# Interface mutations in a minibinder against the RNA signal recognition particle target

Target protein, annotated as RNA signal recognition particle: MDYVDLFALPLPKKNLAKYRRTAQIFARVIKEFGAVEYREFVGDDLHPKGMTPFTKNIKLKKGEVLVCAYIVYPSRAGRDRGNKKMMADPRMKKMMEEMSKKPLFDVKRMLYGGFKTIVRM

Starting minibinder, 69 residues: MSKLRKALLELLESVKENGQEFSASVAVQAFMIMFQLGVKDEGIKEIYEGNPDASTEEYLQKLYDFLKE

Structure prediction before any mutation:
């Protein structure tokens, strides 16, 4: 049964190119450690009538876009092991150093959680 | 107390107060805090870069004990 990590974060448009390059390195790391699917999305149509918009809890500043992402693992245990290996990987430690000096986005404004798959097609 | 230590301690104390375990998800949250604030603290760095064979629970417990000192 697949297990999914979901992310949503505000991203300054000026940082999008660097964010995409950083995400490509991240994709290689998590694939090596058991992720079976990973996608990053930029929000486009976010204000549906009669529904709570994504931007209620992630309020965008001028010049920001909303980014959502998901990572699929084959199981909860695989996700936990994969995340542990990812956090110890030298490529991730290097990204941590770069992010601390020149942040691409504000982690405190990010949404994150793990989800059990209940429907797959 | 530095911003890094305060943020990490608040996370780990909240987990304990809610009767929760030091799980893999807590480790990811701690990693995100370190990712944003940077790990320039020598004591935290030694724990973070320490024994790769330690379980997630062991790692987080060691970090918690260090922060409580």
């Amino acid at each position: 049964m697949d297990y999914v990590d979901l992310f949503a974060l505000p991203l300054p448009k000026k940082n999008l190119a660097k964010y995409r390059r950083t995400a490509q390195i991240f994709a290689r790391v998590i694939k090596e450690f058991g992720a079976v699917e990973y996608r990053e999305f930029v929000g486009d149509d976010l204000h549906p009538k009669g529904m709570t918009p994504f931007t209620k809890n992630i309020k965008l500043k001028k010049g920001e876009v909303l980014v959502c992402a998901y990572i699929v693992y084959p199981s909860r245990a695989g996700r936990d092991r994969g995340n542990k290996k990812m956090m110890a990987d030298p490529r991730m430690k290097k990204m941590m150093e770069e992010m601390s000096k020149k942040p691409l986005f504000d982690v405190k404004r990010m949404l994150y959680g793990g989800f059990k798959t209940i429907v797959r097609m | 107390m530095s911003k890094l230590r305060k943020a990490l301690l608040e996370l780990l104390e909240s987990v304990k107060e809610n009767g929760q375990e030091f799980s893999a998800s807590v480790a990811v949250q701690a990693f995100m805090i370190m990712f944003q604030l940077g790990v320039k603290d020598e004591g935290i760095k030694e724990i973070y870069e320490g024994n790769p064979d330690a379980s997630t629970e062991e790692y987080l417990q060691k970090l918690y004990d260090f922060l409580k000192e």

The target site was largely helical, with a methionine-rich surface (Met86, Met87, Met92, Met95, Met96, Met99) bordered by polar Arg79, Asp80, Asn83 and Lys84, and by Val107, Met110 and Tyr112. The binder met it mainly through helix 2.

All structures and outcomes here were computed, and no affinity was measured. Each round mutated the best binder so far, called the template, and was judged against it.

## Helix 2 and its surroundings

Round 1 tested Phe35Met + Glu49Asp. In helix 2, Phe35 lay against target Met95, Met96 and Met99, while Glu49 in helix 3 grazed target Lys93. The modelled interaction was essentially unchanged, and the template was kept. Met35 lost target Met95 but made a backbone-to-backbone hydrogen bond with target Ser100, Asp49 formed a salt bridge with target Lys93, and binder Met32 reached target Val107. Gains and losses may have cancelled.

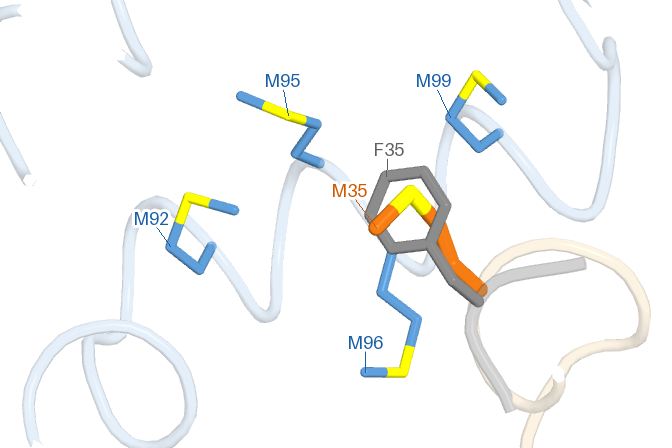
Phe35Met (old side chain gray, new orange) with target Met92, Met95, Met96 and Met99 (blue). The close-ups each come from a single predicted structure, whose polar contacts are dashed; the description keeps to bonds found in a majority of the models.

Round 2 introduced Val28Glu + Phe31Asp in helix 2. Val28 contacted target Asn83, Met87 and Tyr112, and Phe31 sat among target Met86, Met87, Met92 and Met96. The modelled interaction got weaker. The variant could not be placed reliably, plausibly because burying carboxylates against nonpolar side chains costs them their hydration.

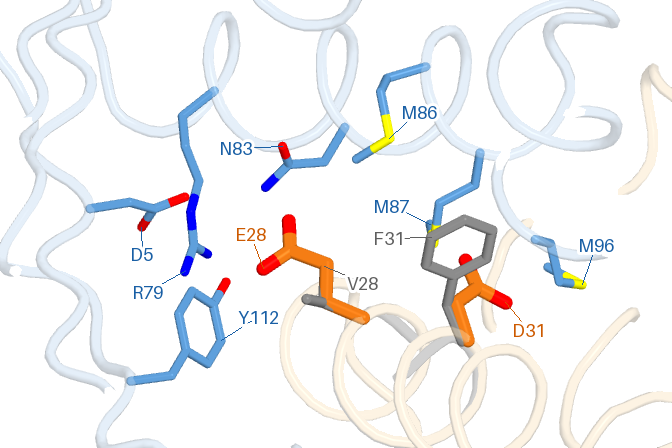
Val28Glu + Phe31Asp laid onto the template's pose, near target Asn83, Met87, Met96 and Tyr112.

In round 3, Ala27Phe + Met32Tyr replaced a helix 2 alanine that skimmed target Met87 and a methionine resting on target Phe7, Met110 and Tyr112. The pair was expected to reduce affinity. No dependable complex emerged, and the rigid rings may have needed more room than was available.

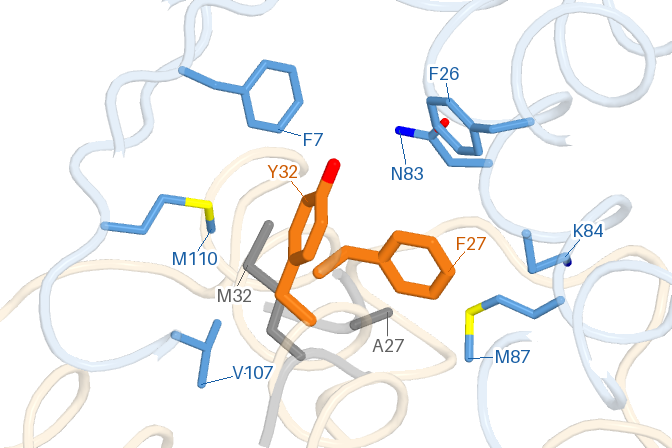
Ala27Phe + Met32Tyr with target Phe7, Met87, Val107 and Met110.

Round 4, Phe31Tyr + Tyr48Lys, altered the ring among the target methionines and a helix 3 tyrosine that hydrogen-bonded to the backbone of target Met87 and leaned on target Lys93 and Met96. The modelled interaction weakened, leaving the new contacts uncertain. A buried hydroxyl at position 31 could be responsible, as could losing the tyrosine's bond and packing at 48.

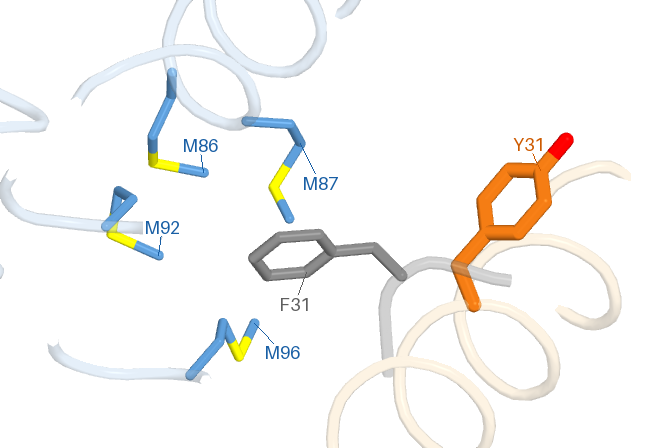
Phe31Tyr with target Met86, Met87, Met92 and Met96.

Round 5 combined Val28Leu + Val39Thr. Val28 adjoined target Asn83, Met87 and Tyr112, whereas the loop residue Val39 only brushed target Met96. Affinity was expected to fall, and the binder's placement was unresolved. Leucine preserves hydrophobicity but reaches farther, so shape may matter at 28, although the polar threonine could also have contributed.

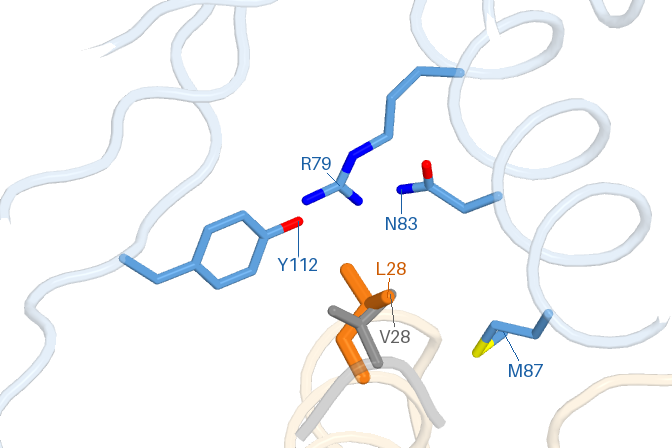
Val28Leu with target Arg79, Asn83, Met87 and Tyr112.

## Helix 2 and the approach to helix 4

Round 6 made Met34Ala + Ser55Trp. Met34 in helix 2 rested on target Met96, and Ser55, in a loop, had marginal contact with target Lys84. The result was a weaker modelled interaction with no trustworthy geometry. Alanine probably gave up nonpolar packing, while tryptophan may have crowded the rim.

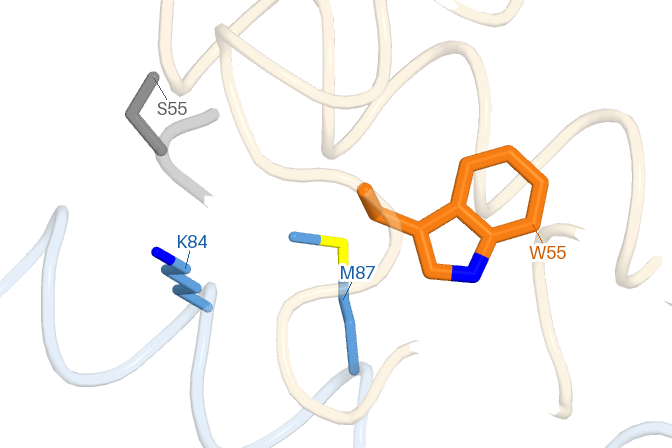
Ser55Trp laid onto the template's pose, beside target Lys84 and Met87.

Round 7, Ala27Ile + Thr56Asp, changed residues that lightly touched target Met87 and Lys84, respectively, the threonine from helix 4. These mutations were expected to reduce affinity. No reliable contacts were available to explain this, though the result, like round 3, would fit limited space at position 27.

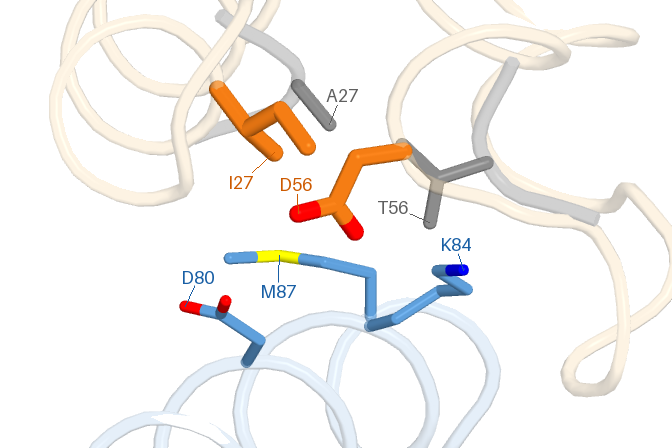
Ala27Ile + Thr56Asp with target Asp80, Lys84 and Met87.

## The hydrophobic centre and its flanks

Round 8 applied Phe31Trp + Met32Glu to the ring in the target's methionine cluster and to its neighbour on target Phe7, Met110 and Tyr112. The modelled interaction became weaker, without a well-defined arrangement. The indole may have been too large, or glutamate too polar for its surroundings.

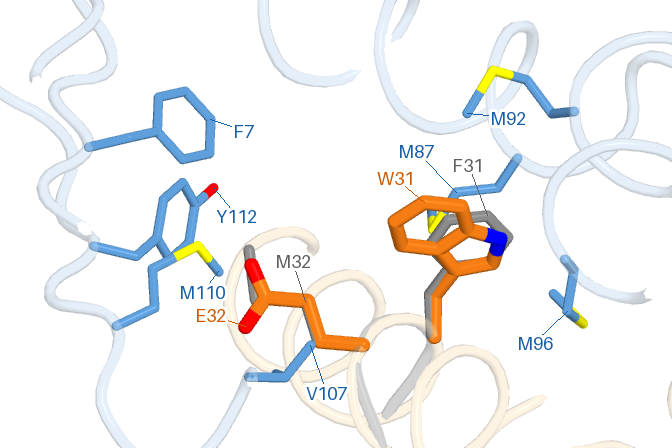
Phe31Trp + Met32Glu laid onto the template's pose, with target Phe7, Met87, Met96 and Met110.

Round 9 replaced the same nonpolar contacts through Phe31Asn + Met32Arg. Reduced affinity was expected, and the binder's orientation was uncertain. An amide and a guanidinium both need hydrogen-bond partners, which this part of the target probably supplied poorly.

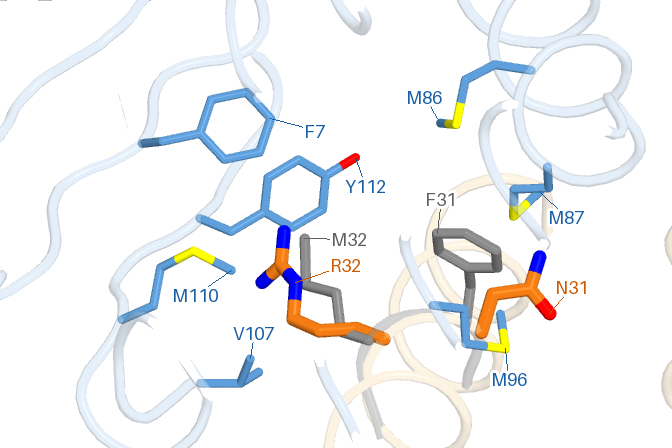
Phe31Asn + Met32Arg laid onto the template's pose, with target Met87, Met96, Met110 and Tyr112.

In round 10, Val28Met + Tyr48Asn lengthened the residue beside target Asn83, Met87 and Tyr112 and shortened the one bonded to the backbone of target Met87. The modelled interaction lost strength and had no settled structure. Asparagine may have fallen short of that backbone, and methionine may have overfilled the valine's space.

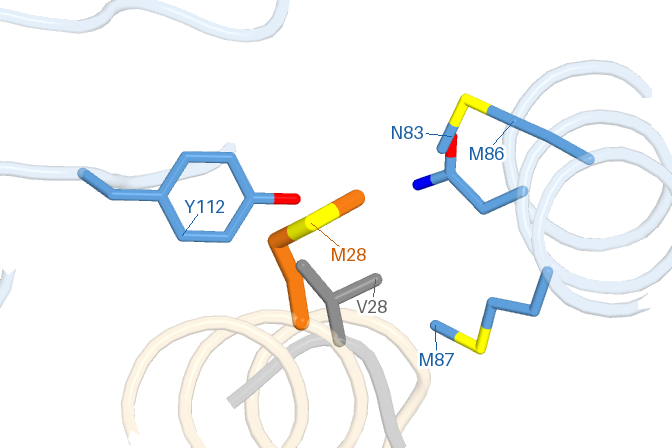
Val28Met with target Asn83, Met86, Met87 and Tyr112.

Round 11 paired Phe35Met + Glu57Lys. Phe35 covered target Met95, Met96 and Met99, while Glu57 in helix 4 had no persistent target contact. This combination was expected to reduce affinity, and its contacts could not be assigned. Because Met35 was tolerated in round 1, the charge reversal is suspect, perhaps through repulsion from the lysine-rich site, but Asp49 could have masked a cost earlier.

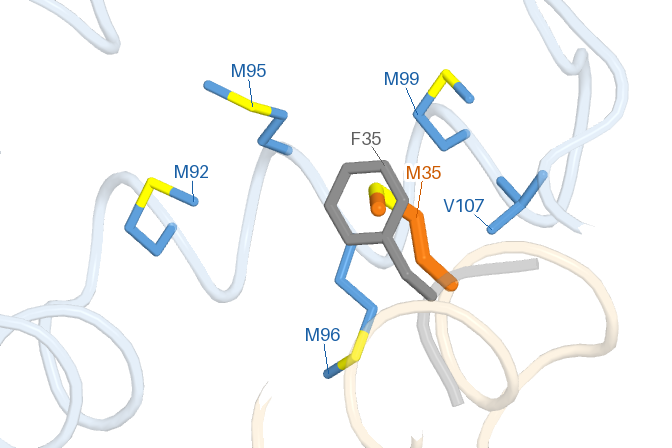
Phe35Met with target Met95, Met96, Met99 and Val107.

Round 12, Val28Ala + Gln36Arg, changed the valine against target Asn83, Met87 and Tyr112 and a helix 2 glutamine against target Val107. A weaker modelled interaction followed, with no clear binding mode. Alanine may have left a gap, or arginine may have been repelled by target Lys108.

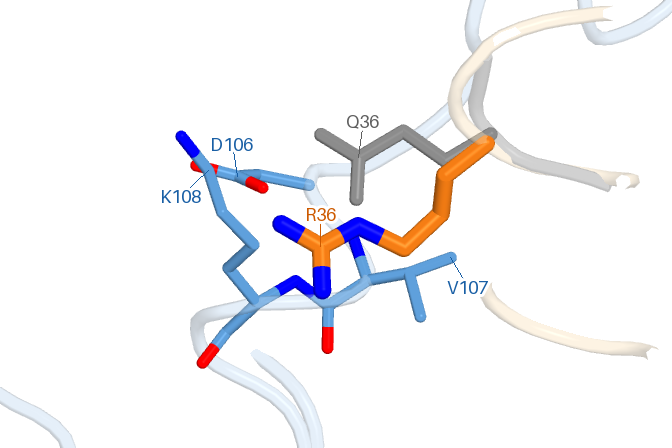
Gln36Arg laid onto the template's pose, near target Asp106, Val107 and Lys108.

Round 13 tested Ser25Glu + Phe31Met. Ser25 in helix 2 hydrogen-bonded to target Arg79, and Phe31 occupied the target's methionine cluster. The modelled interaction weakened, and the structure was too uncertain to establish a salt bridge from Glu25. Flexible methionine may substitute poorly for a flat ring at 31, though losing the serine's bond is another explanation.

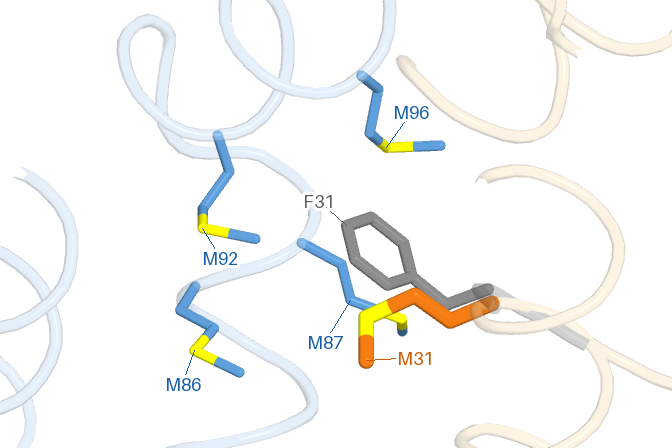
Phe31Met with target Met86, Met87, Met92 and Met96.

## Along helices 2 and 3

Round 14 introduced Leu37Tyr + Asn51Gln. Leu37, at the end of helix 2, grazed target Ser100, and Asn51 in helix 3 made no lasting target contact. The modelled interaction got much stronger, and this variant became the template.

Tyr37 only skimmed target Ser100 and Lys108. Gln51, however, hydrogen-bonded through its backbone to target Lys84 and also bonded to that lysine's backbone, while binder Pro52 settled against target Ala88. Glutamine's extra methylene plausibly brought its amide within reach and secured this edge. The contacts point to Gln51, but neither mutation was tested alone.

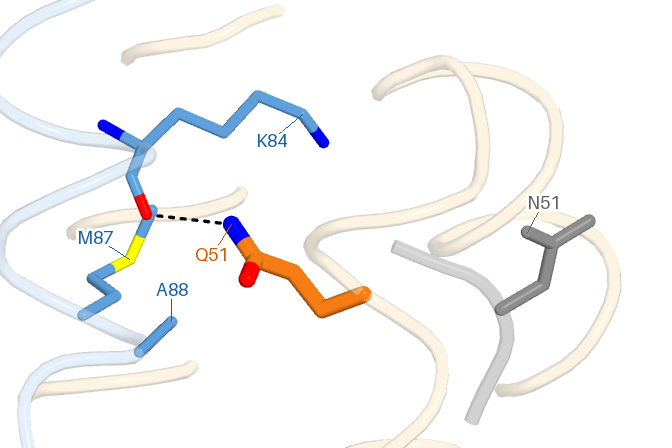
Asn51Gln with target Lys84, Met87 and Ala88, the preceding binder laid onto the variant's pose.

Round 15 made Val28Glu + Gln36Ser. In this template, Val28 touched target Asn83 and Tyr112, and Gln36 lay against target Val107 and hydrogen-bonded to its backbone. The pair was expected to reduce affinity sharply, and no credible placement was found. As in round 2, glutamate may have been partly buried, while serine was probably too short to replace the glutamine's contacts.

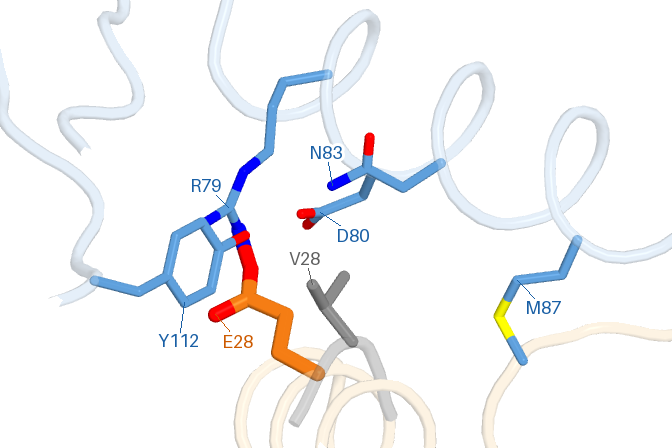
Val28Glu with target Asp80, Asn83, Met87 and Tyr112.

Round 16 combined Ala24Ser + Phe35Met. Ala24, early in helix 2, sat against target Asp80, and Phe35 contacted target Met92, Met95, Met96 and Met99. The mutations were expected to enhance affinity, and both were carried forward.

Ser24 stayed against target Asp80 and added a hydrogen bond to target Asn83. Met35 retained target Met96 and Met99 and made a main-chain hydrogen bond with target Ser100. Binder Met32 also reached target Val107, and binder Gln51 bonded further to target Lys84. Since Met35 had brought no net gain in rounds 1 and 11, the small hydroxyl at the polar rim may explain the difference, although the template had changed too.

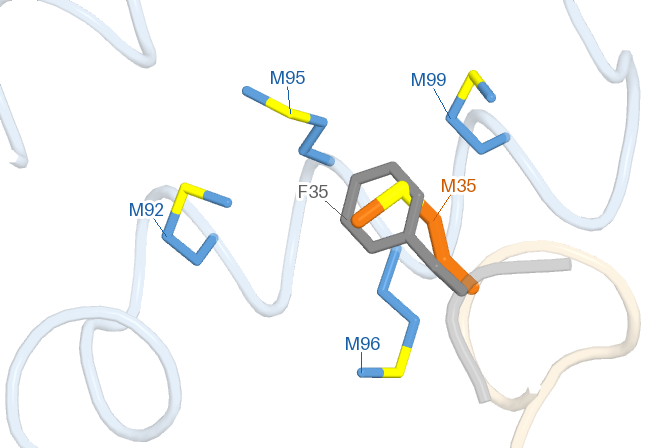
Phe35Met with target Met92, Met95, Met96 and Met99.

Round 17 tested Gly38Ile + Gln51Tyr. Gly38, in the loop after helix 2, brushed target Ser100, while Gln51 hydrogen-bonded with target Lys84 and rested on target Met87. The modelled interaction became far weaker, and the template was retained. The new contacts were indeterminate, but tyrosine probably could not reproduce the amide's bonding, and branched isoleucine may have strained the loop.

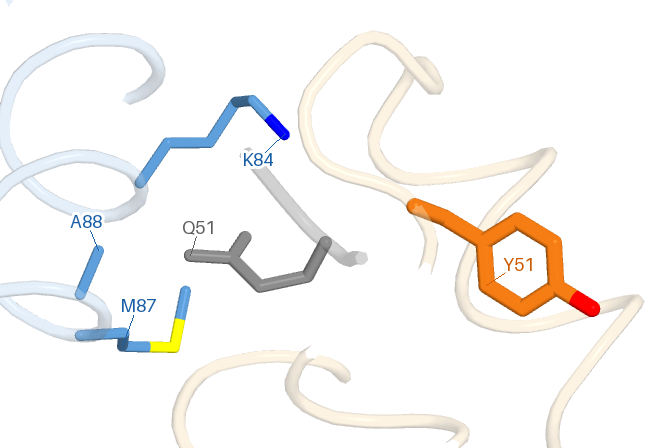
Gln51Tyr laid onto the template's pose, beside target Lys84, Met87 and Ala88.

## The whole interface

The best design carried Ala24Ser + Phe35Met + Leu37Tyr + Asn51Gln. Its modelled interaction was much stronger than that of the starting binder, and its interface was predicted with confidence.

Final sequence: MSKLRKALLELLESVKENGQEFSSSVAVQAFMIMMQYGVKDEGIKEIYEGQPDASTEEYLQKLYDFLKE

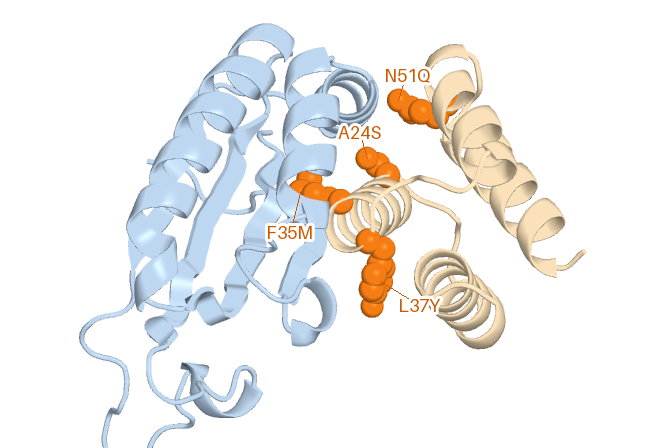
The final complex, with the target pale blue, the binder pale orange and side chains differing from the start as orange spheres.

The predictions favored a binder with a closely fitted nonpolar face on helix 2: valine at 28 against target Asn83 and Tyr112, phenylalanine at 31 among the target methionines, and methionines at 32 and 34. Position 35 accommodated methionine or phenylalanine. Around this face, they favored neutral hydrogen-bonding side chains of suitable length: serines at 24 and 25 for target Asn83 and Arg79, and binder Gln36, Tyr48 and Gln51 for the target backbone at Val107, Met87 and Lys84, respectively.

They disfavored variants with charges at binder positions 28, 31 or 32, bulk at 27, a resized Val28, or replacements for Phe31, Gln36, Tyr48 or Gln51. Because all mutations came in pairs, these preferences for individual positions remain inferences.